Researcher: The target is methylated-DNA--[protein]-cysteine S-methyltransferase from Planctomycetia.

Target sequence: MPQTKAPVSTSQSLCEAVAFETELGWMAVGVTNDRLSRVIFGQPTFDALMEVVSAERMQLVDQDELSDWVGDLCCRLRSFAAGESCDFADIPVDTDHLTSFGQAVVDACRALSWGETLSYAELAAKAGSPGAARAVGNVMANNRLPLVVPCHRVLGSGGHLGGYSAPGGLVTKRRLLDAEAVA

Starting minibinder: SRLERVEAEIEEYLELFPEETQEAFRRLVEENAGSDLEEIILAFRRFARENGVSDEDAHKFYELFNSWWRLNQ

Modeller: All structures and binding outcomes here come from computer prediction, not measurement.

Researcher: What does Ala58Val do in the binder's fourth helix?

Modeller: It gives a far poorer predicted binder. Ala58 only grazes the target's Phe46, and with valine no reliable complex emerges. There may be too little room for a branched side chain.

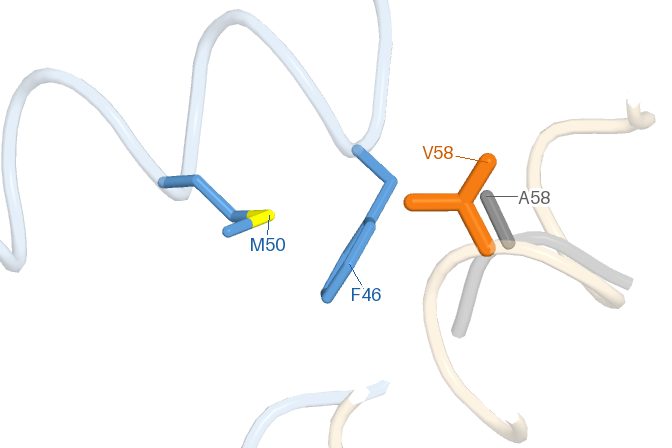
Ala58Val overlaid on the earlier pose near Phe46 and Met50, with the old side chain gray, the new one orange and target residues blue. The close-ups each come from a single predicted structure, whose polar contacts are dashed; the text goes by what most predictions agree on, which may be fewer bonds.

Researcher: And Asp55Ser, in the same helix?

Modeller: The predicted effect is positive, making this the best design so far. Serine keeps aspartate's packing against the target's Trp26 and Phe46 and its hydrogen bond to the Phe46 backbone, losing only the Thr45 contact. A small, neutral group probably suits these aromatic neighbours better than a charge.

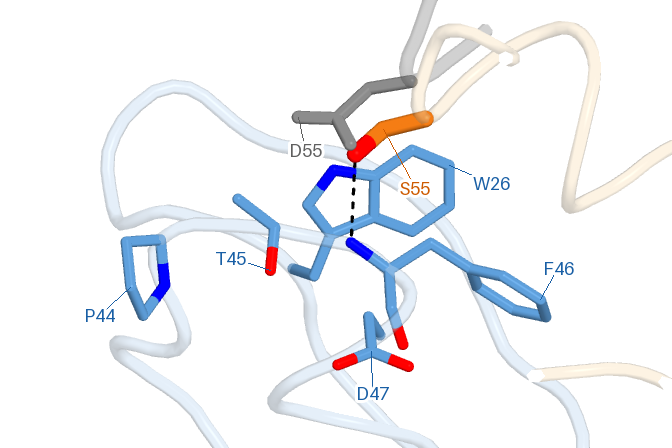
Asp55Ser with target residues Trp26, Thr45 and Phe46.

Researcher: With Ser55 in place, what about nearby Asp57Thr?

Modeller: That is expected to be a much weaker binder, with no dependable placement. Asp57 has no consistent contact with the target, so contacts don't explain the loss.

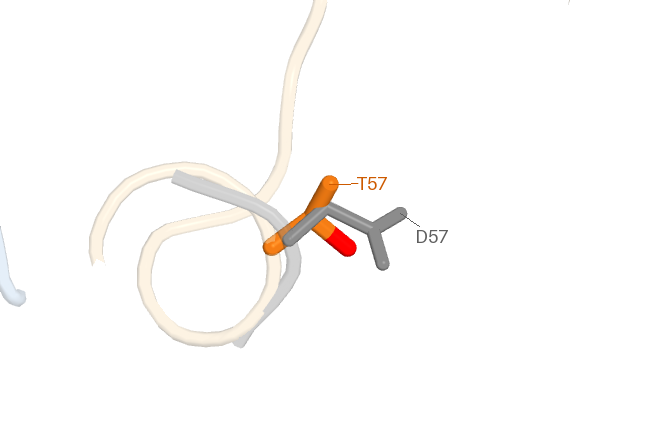
Asp57Thr overlaid on the earlier pose, with no target residue close enough to draw.

Researcher: How does Tyr62Phe fare?

Modeller: Its predicted effect is strongly negative. Tyr62, in the fourth helix, rests against the target's hydrophobic Phe46, Met50 and Leu60. Phenylalanine keeps the ring yet yields no convincing complex, suggesting that the hydroxyl matters, though no hydrogen bond to the target is evident.

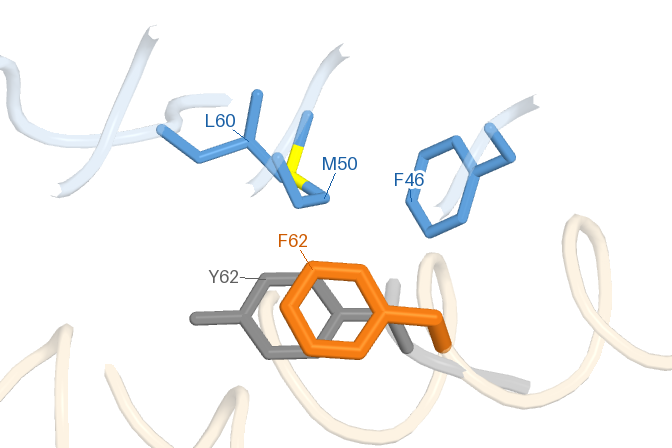
Tyr62Phe with target residues Phe46, Met50 and Leu60.

Researcher: What happens with Glu56Ile?

Modeller: It is a much poorer predicted binder, and its docking is uncertain. Glu56 only brushes the target's Trp26, so little direct contact is at stake. Isoleucine may sit badly at this peripheral helical position.

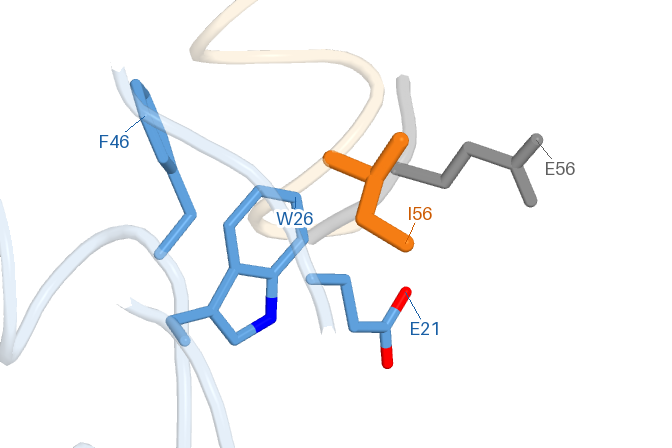
Glu56Ile overlaid on the earlier pose near target residues Glu21, Trp26 and Phe46.

Researcher: What about Ala33Lys + Asp36Thr + Tyr62Phe?

Modeller: Expect a far weaker binder, without a trustworthy pose. The binder's loop residues Ala33 and Asp36 make no steady target contact in the best design so far. Tyr62Phe was damaging alone and could account for this round too.

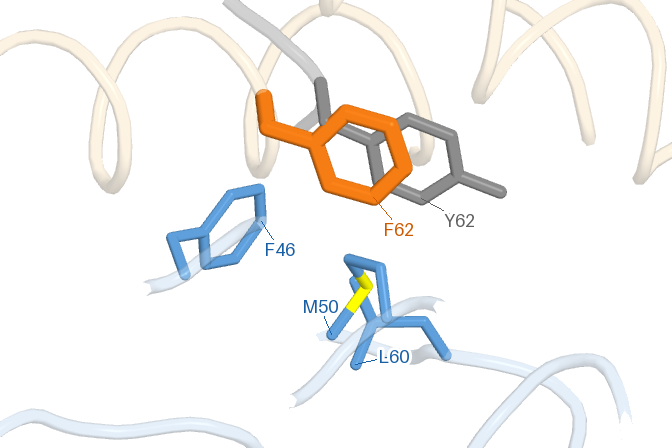
Tyr62Phe, from the combined variant, with target residues Phe46, Met50 and Leu60.

Researcher: And Asp36Ser + Leu37Ile + Glu38Gln, where that loop enters the third helix?

Modeller: The predicted effect is large and negative, leaving no settled complex. Beforehand, Leu37 skims the target's Met58 and Gln59, and Glu38 skims its Arg57. With three simultaneous mutations, none can be singled out.

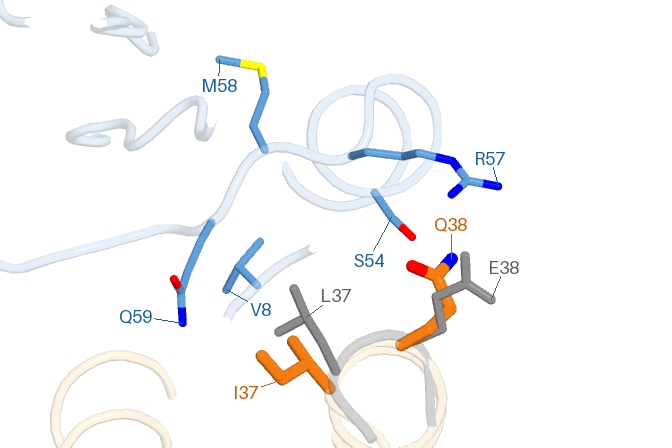
Leu37Ile and Glu38Gln overlaid on the earlier pose near target residues Ser54, Arg57, Met58 and Gln59.

Researcher: What does Glu56Lys do?

Modeller: The predicted effect is roughly neutral, so it isn't kept. Lysine brushes the target's Trp26, as glutamate did, and now its Glu21 too. Either charge seems acceptable here, unlike isoleucine.

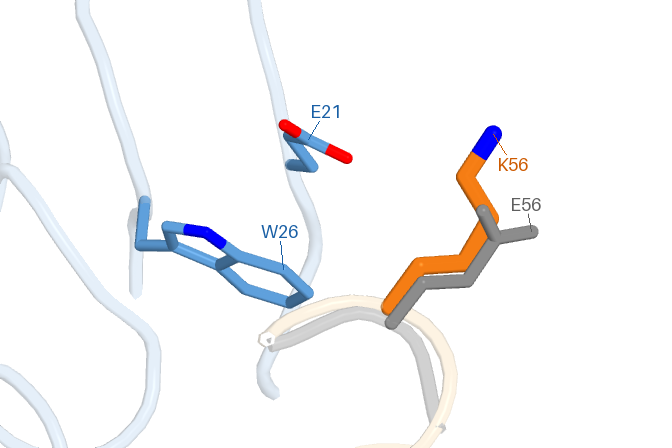
Glu56Lys with target residues Glu21 and Trp26.

Researcher: How about Asp36Thr + Glu38Gln + Glu56Lys?

Modeller: This is a better predicted binder, and all three carry forward. Gln38 trades a faint contact with the target's Arg57 for hydrogen bonds to its Ser54, both side chain and backbone. Thr36 has no steady partner, and Lys56 still only brushes Glu21 and Trp26. Glutamine's amide can donate hydrogen bonds, a plausible source of the gain, but this round doesn't isolate it.

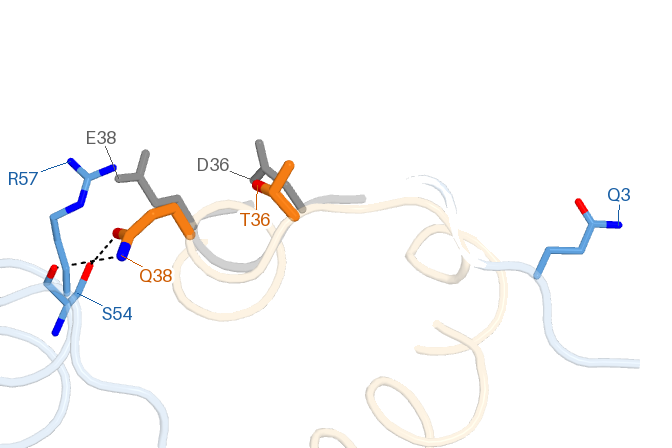
Glu38Gln and Asp36Thr with target residues Gln3, Ser54 and Arg57.

Researcher: What comes of His59Phe, in the fourth helix?

Modeller: A far weaker binder is expected, with no credible pose. His59 packs against the target's Ala19, Trp26 and Phe46 and hydrogen-bonds to the Ala19 backbone. Phenylalanine offers a ring but cannot make that bond.

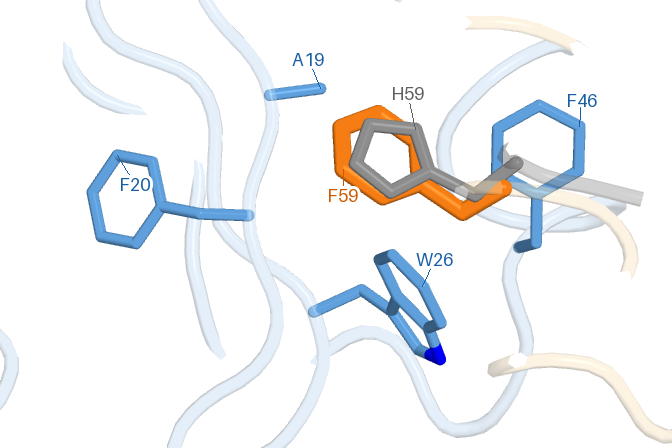
His59Phe with target residues Ala19, Trp26 and Phe46.

Researcher: And Ser55Ile?

Modeller: The predicted effect is sharply negative, and docking becomes unreliable. Ser55 tucks against the target's Trp26 and Phe46, bonding to the latter's backbone. Isoleucine is bulkier and lacks the polar group that serine and aspartate both offer, and either difference could matter.

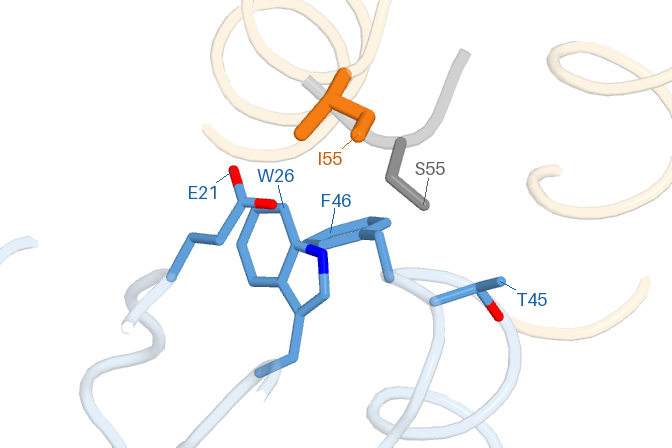
Ser55Ile with target residues Trp26, Thr45 and Phe46.

Researcher: What about Gln73Ile, at the binder's C-terminus?

Modeller: It makes a much poorer predicted binder, lacking a clear binding mode. Gln73 has no lasting target contact, so the interface offers no explanation.

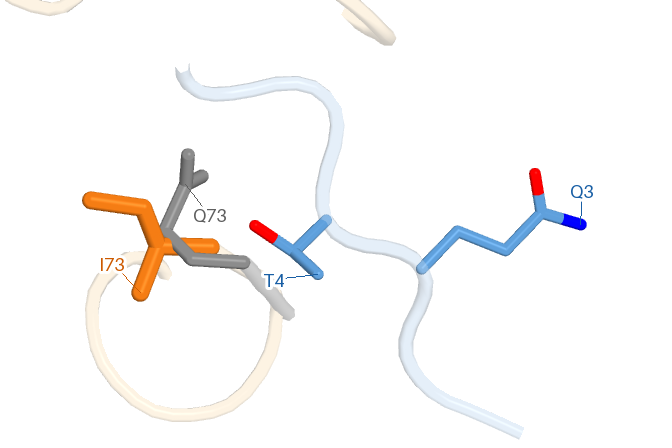
Gln73Ile overlaid on the earlier pose near target residues Gln3 and Thr4.

Researcher: How does Leu37Asn do, in the third helix?

Modeller: It is expected to be a stronger binder and becomes the best design so far. Asparagine keeps leucine's packing against the target's Gln59 and adds a hydrogen bond to its Met58 backbone, which apparently offers a partner leucine cannot use. Elsewhere, the binder's Gln38 now packs against the target's Ser54, and its Ser67 hydrogen-bonds to the target's Asp62.

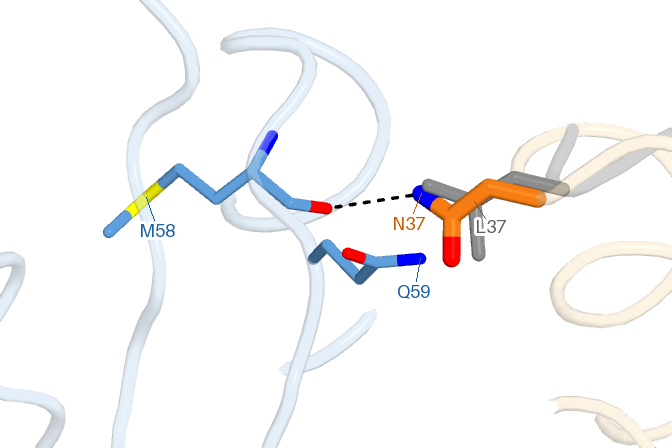
Leu37Asn with target residues Met58 and Gln59.

Researcher: And Arg45Ile, further along that helix?

Modeller: That is a far poorer predicted binder. Isoleucine preserves arginine's packing on the target's Met50 and Glu51 but loses the salt bridges to Asp47 and Glu51. The binder's Gln38 also loses its packing and backbone bond with the target's Ser54. New contacts, from binder Arg49 to Glu51 and binder Phe44 to Phe46, apparently cannot compensate.

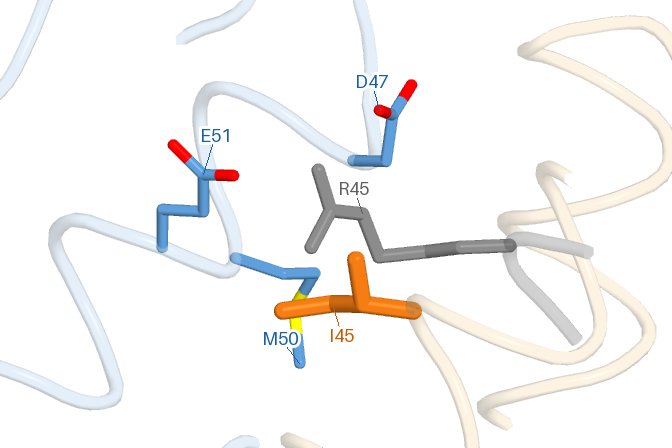
Arg45Ile with target residues Asp47, Met50 and Glu51.

Researcher: What does His59Trp give?

Modeller: A heavily negative predicted effect, with no secure pose. Tryptophan can donate a hydrogen bond, but its larger rings probably cannot reproduce histidine's fit among the target's Ala19, Trp26 and Phe46.

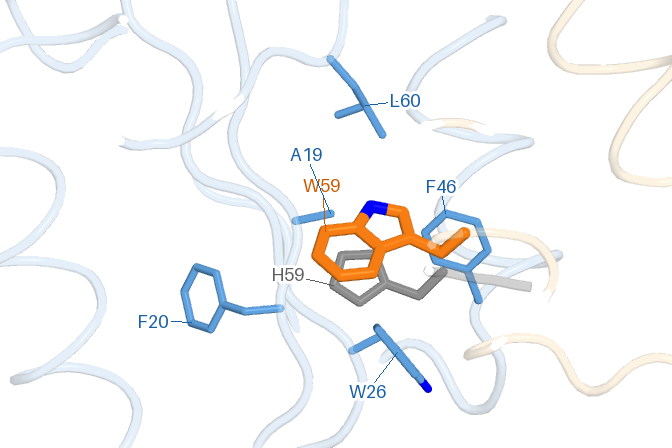
His59Trp overlaid on the earlier pose near target residues Ala19, Trp26 and Phe46.

Researcher: How does Arg45Gln compare?

Modeller: It is expected to be a much weaker binder, and no firm placement emerges. Glutamine is polar but uncharged, so it cannot replace the salt bridges to the target's Asp47 and Glu51.

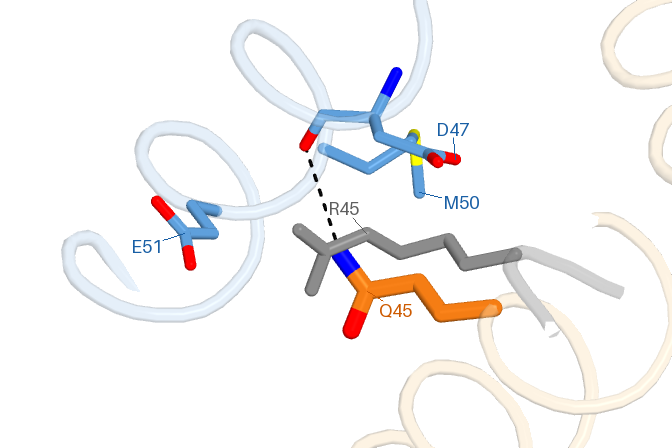
Arg45Gln with target residues Asp47, Met50 and Glu51.

Researcher: And Arg45Lys?

Modeller: Lysine also gives a far poorer predicted binder with uncertain docking, despite keeping the charge. Arginine's longer reach and broad guanidinium group may be what let it engage the target's Asp47 and Glu51 together.

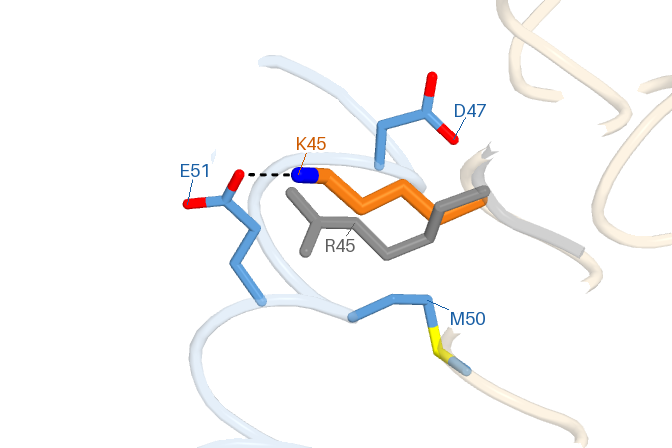
Arg45Lys with target residues Asp47, Met50 and Glu51.

Researcher: What about Arg70Lys, late in the fourth helix?

Modeller: The predicted effect is strongly negative. Arg70 packs on the target's Val61 and forms a salt bridge with Glu65, whereas lysine pairs with Asp62 and Asp64 and merely rests against Glu65. Binder residues Asn37, Asn66 and Ser67 lose their hydrogen bonds to the target's Met58, Leu60 and Asp62, respectively. The new pairing seems to come at the expense of the wider fit.

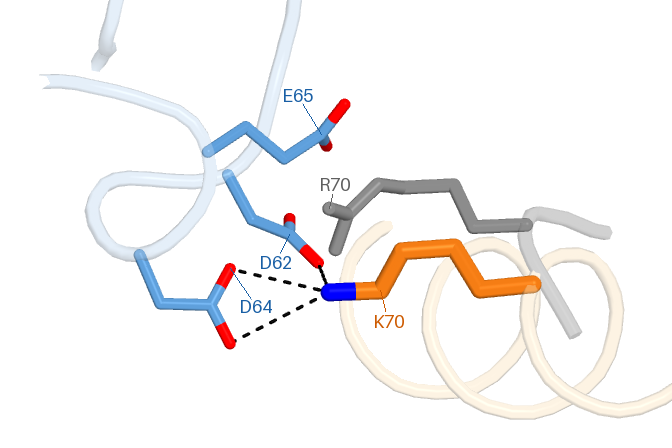
Arg70Lys, with the old binder overlaid on the new pose, near target residues Asp62, Asp64 and Glu65.

Researcher: Which design is best overall?

Modeller: The one with Asp36Thr + Leu37Asn + Glu38Gln + Asp55Ser + Glu56Lys. It is a far better predicted binder than the start, with a confidently modelled interface.

Final sequence: SRLERVEAEIEEYLELFPEETQEAFRRLVEENAGSTNQEIILAFRRFARENGVSSKDAHKFYELFNSWWRLNQ

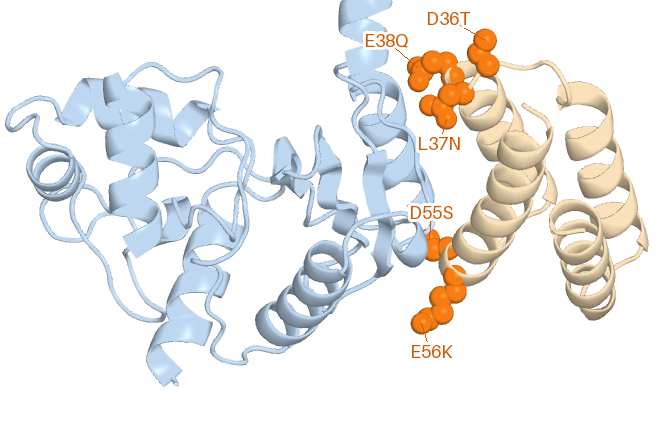
The final complex, with the target pale blue, the binder pale orange and side chains that differ from the start as orange spheres.

Researcher: What does this target want from a binder?

Modeller: The predictions favor a close fit to its hydrophobic Trp26, Phe46, Met50 and Leu60. The binder supplies this through small, polar Ser55, compact Ala58, and the rings of His59 and Tyr62, with Ile41 also covering Met50.

They also favor hydrogen bonds to the target's backbone: from binder Asn37 to Met58, Gln38 to Ser54, Ser55 to Phe46, His59 to Ala19 and Asn66 to Leu60. Arginine is preferred at binder position 45, facing Asp47 and Glu51, and at 70, facing Glu65. Lys56 pairs with the target's Glu21 in the final model, though that mutation alone made little difference.

They disfavor extra bulk at binder positions 55, 58 and 59, isoleucine at 56, removing Tyr62's hydroxyl, and replacing either interface arginine, even with lysine. Nor is a position safe to mutate just because it lacks target contacts, as 57 and 73 show.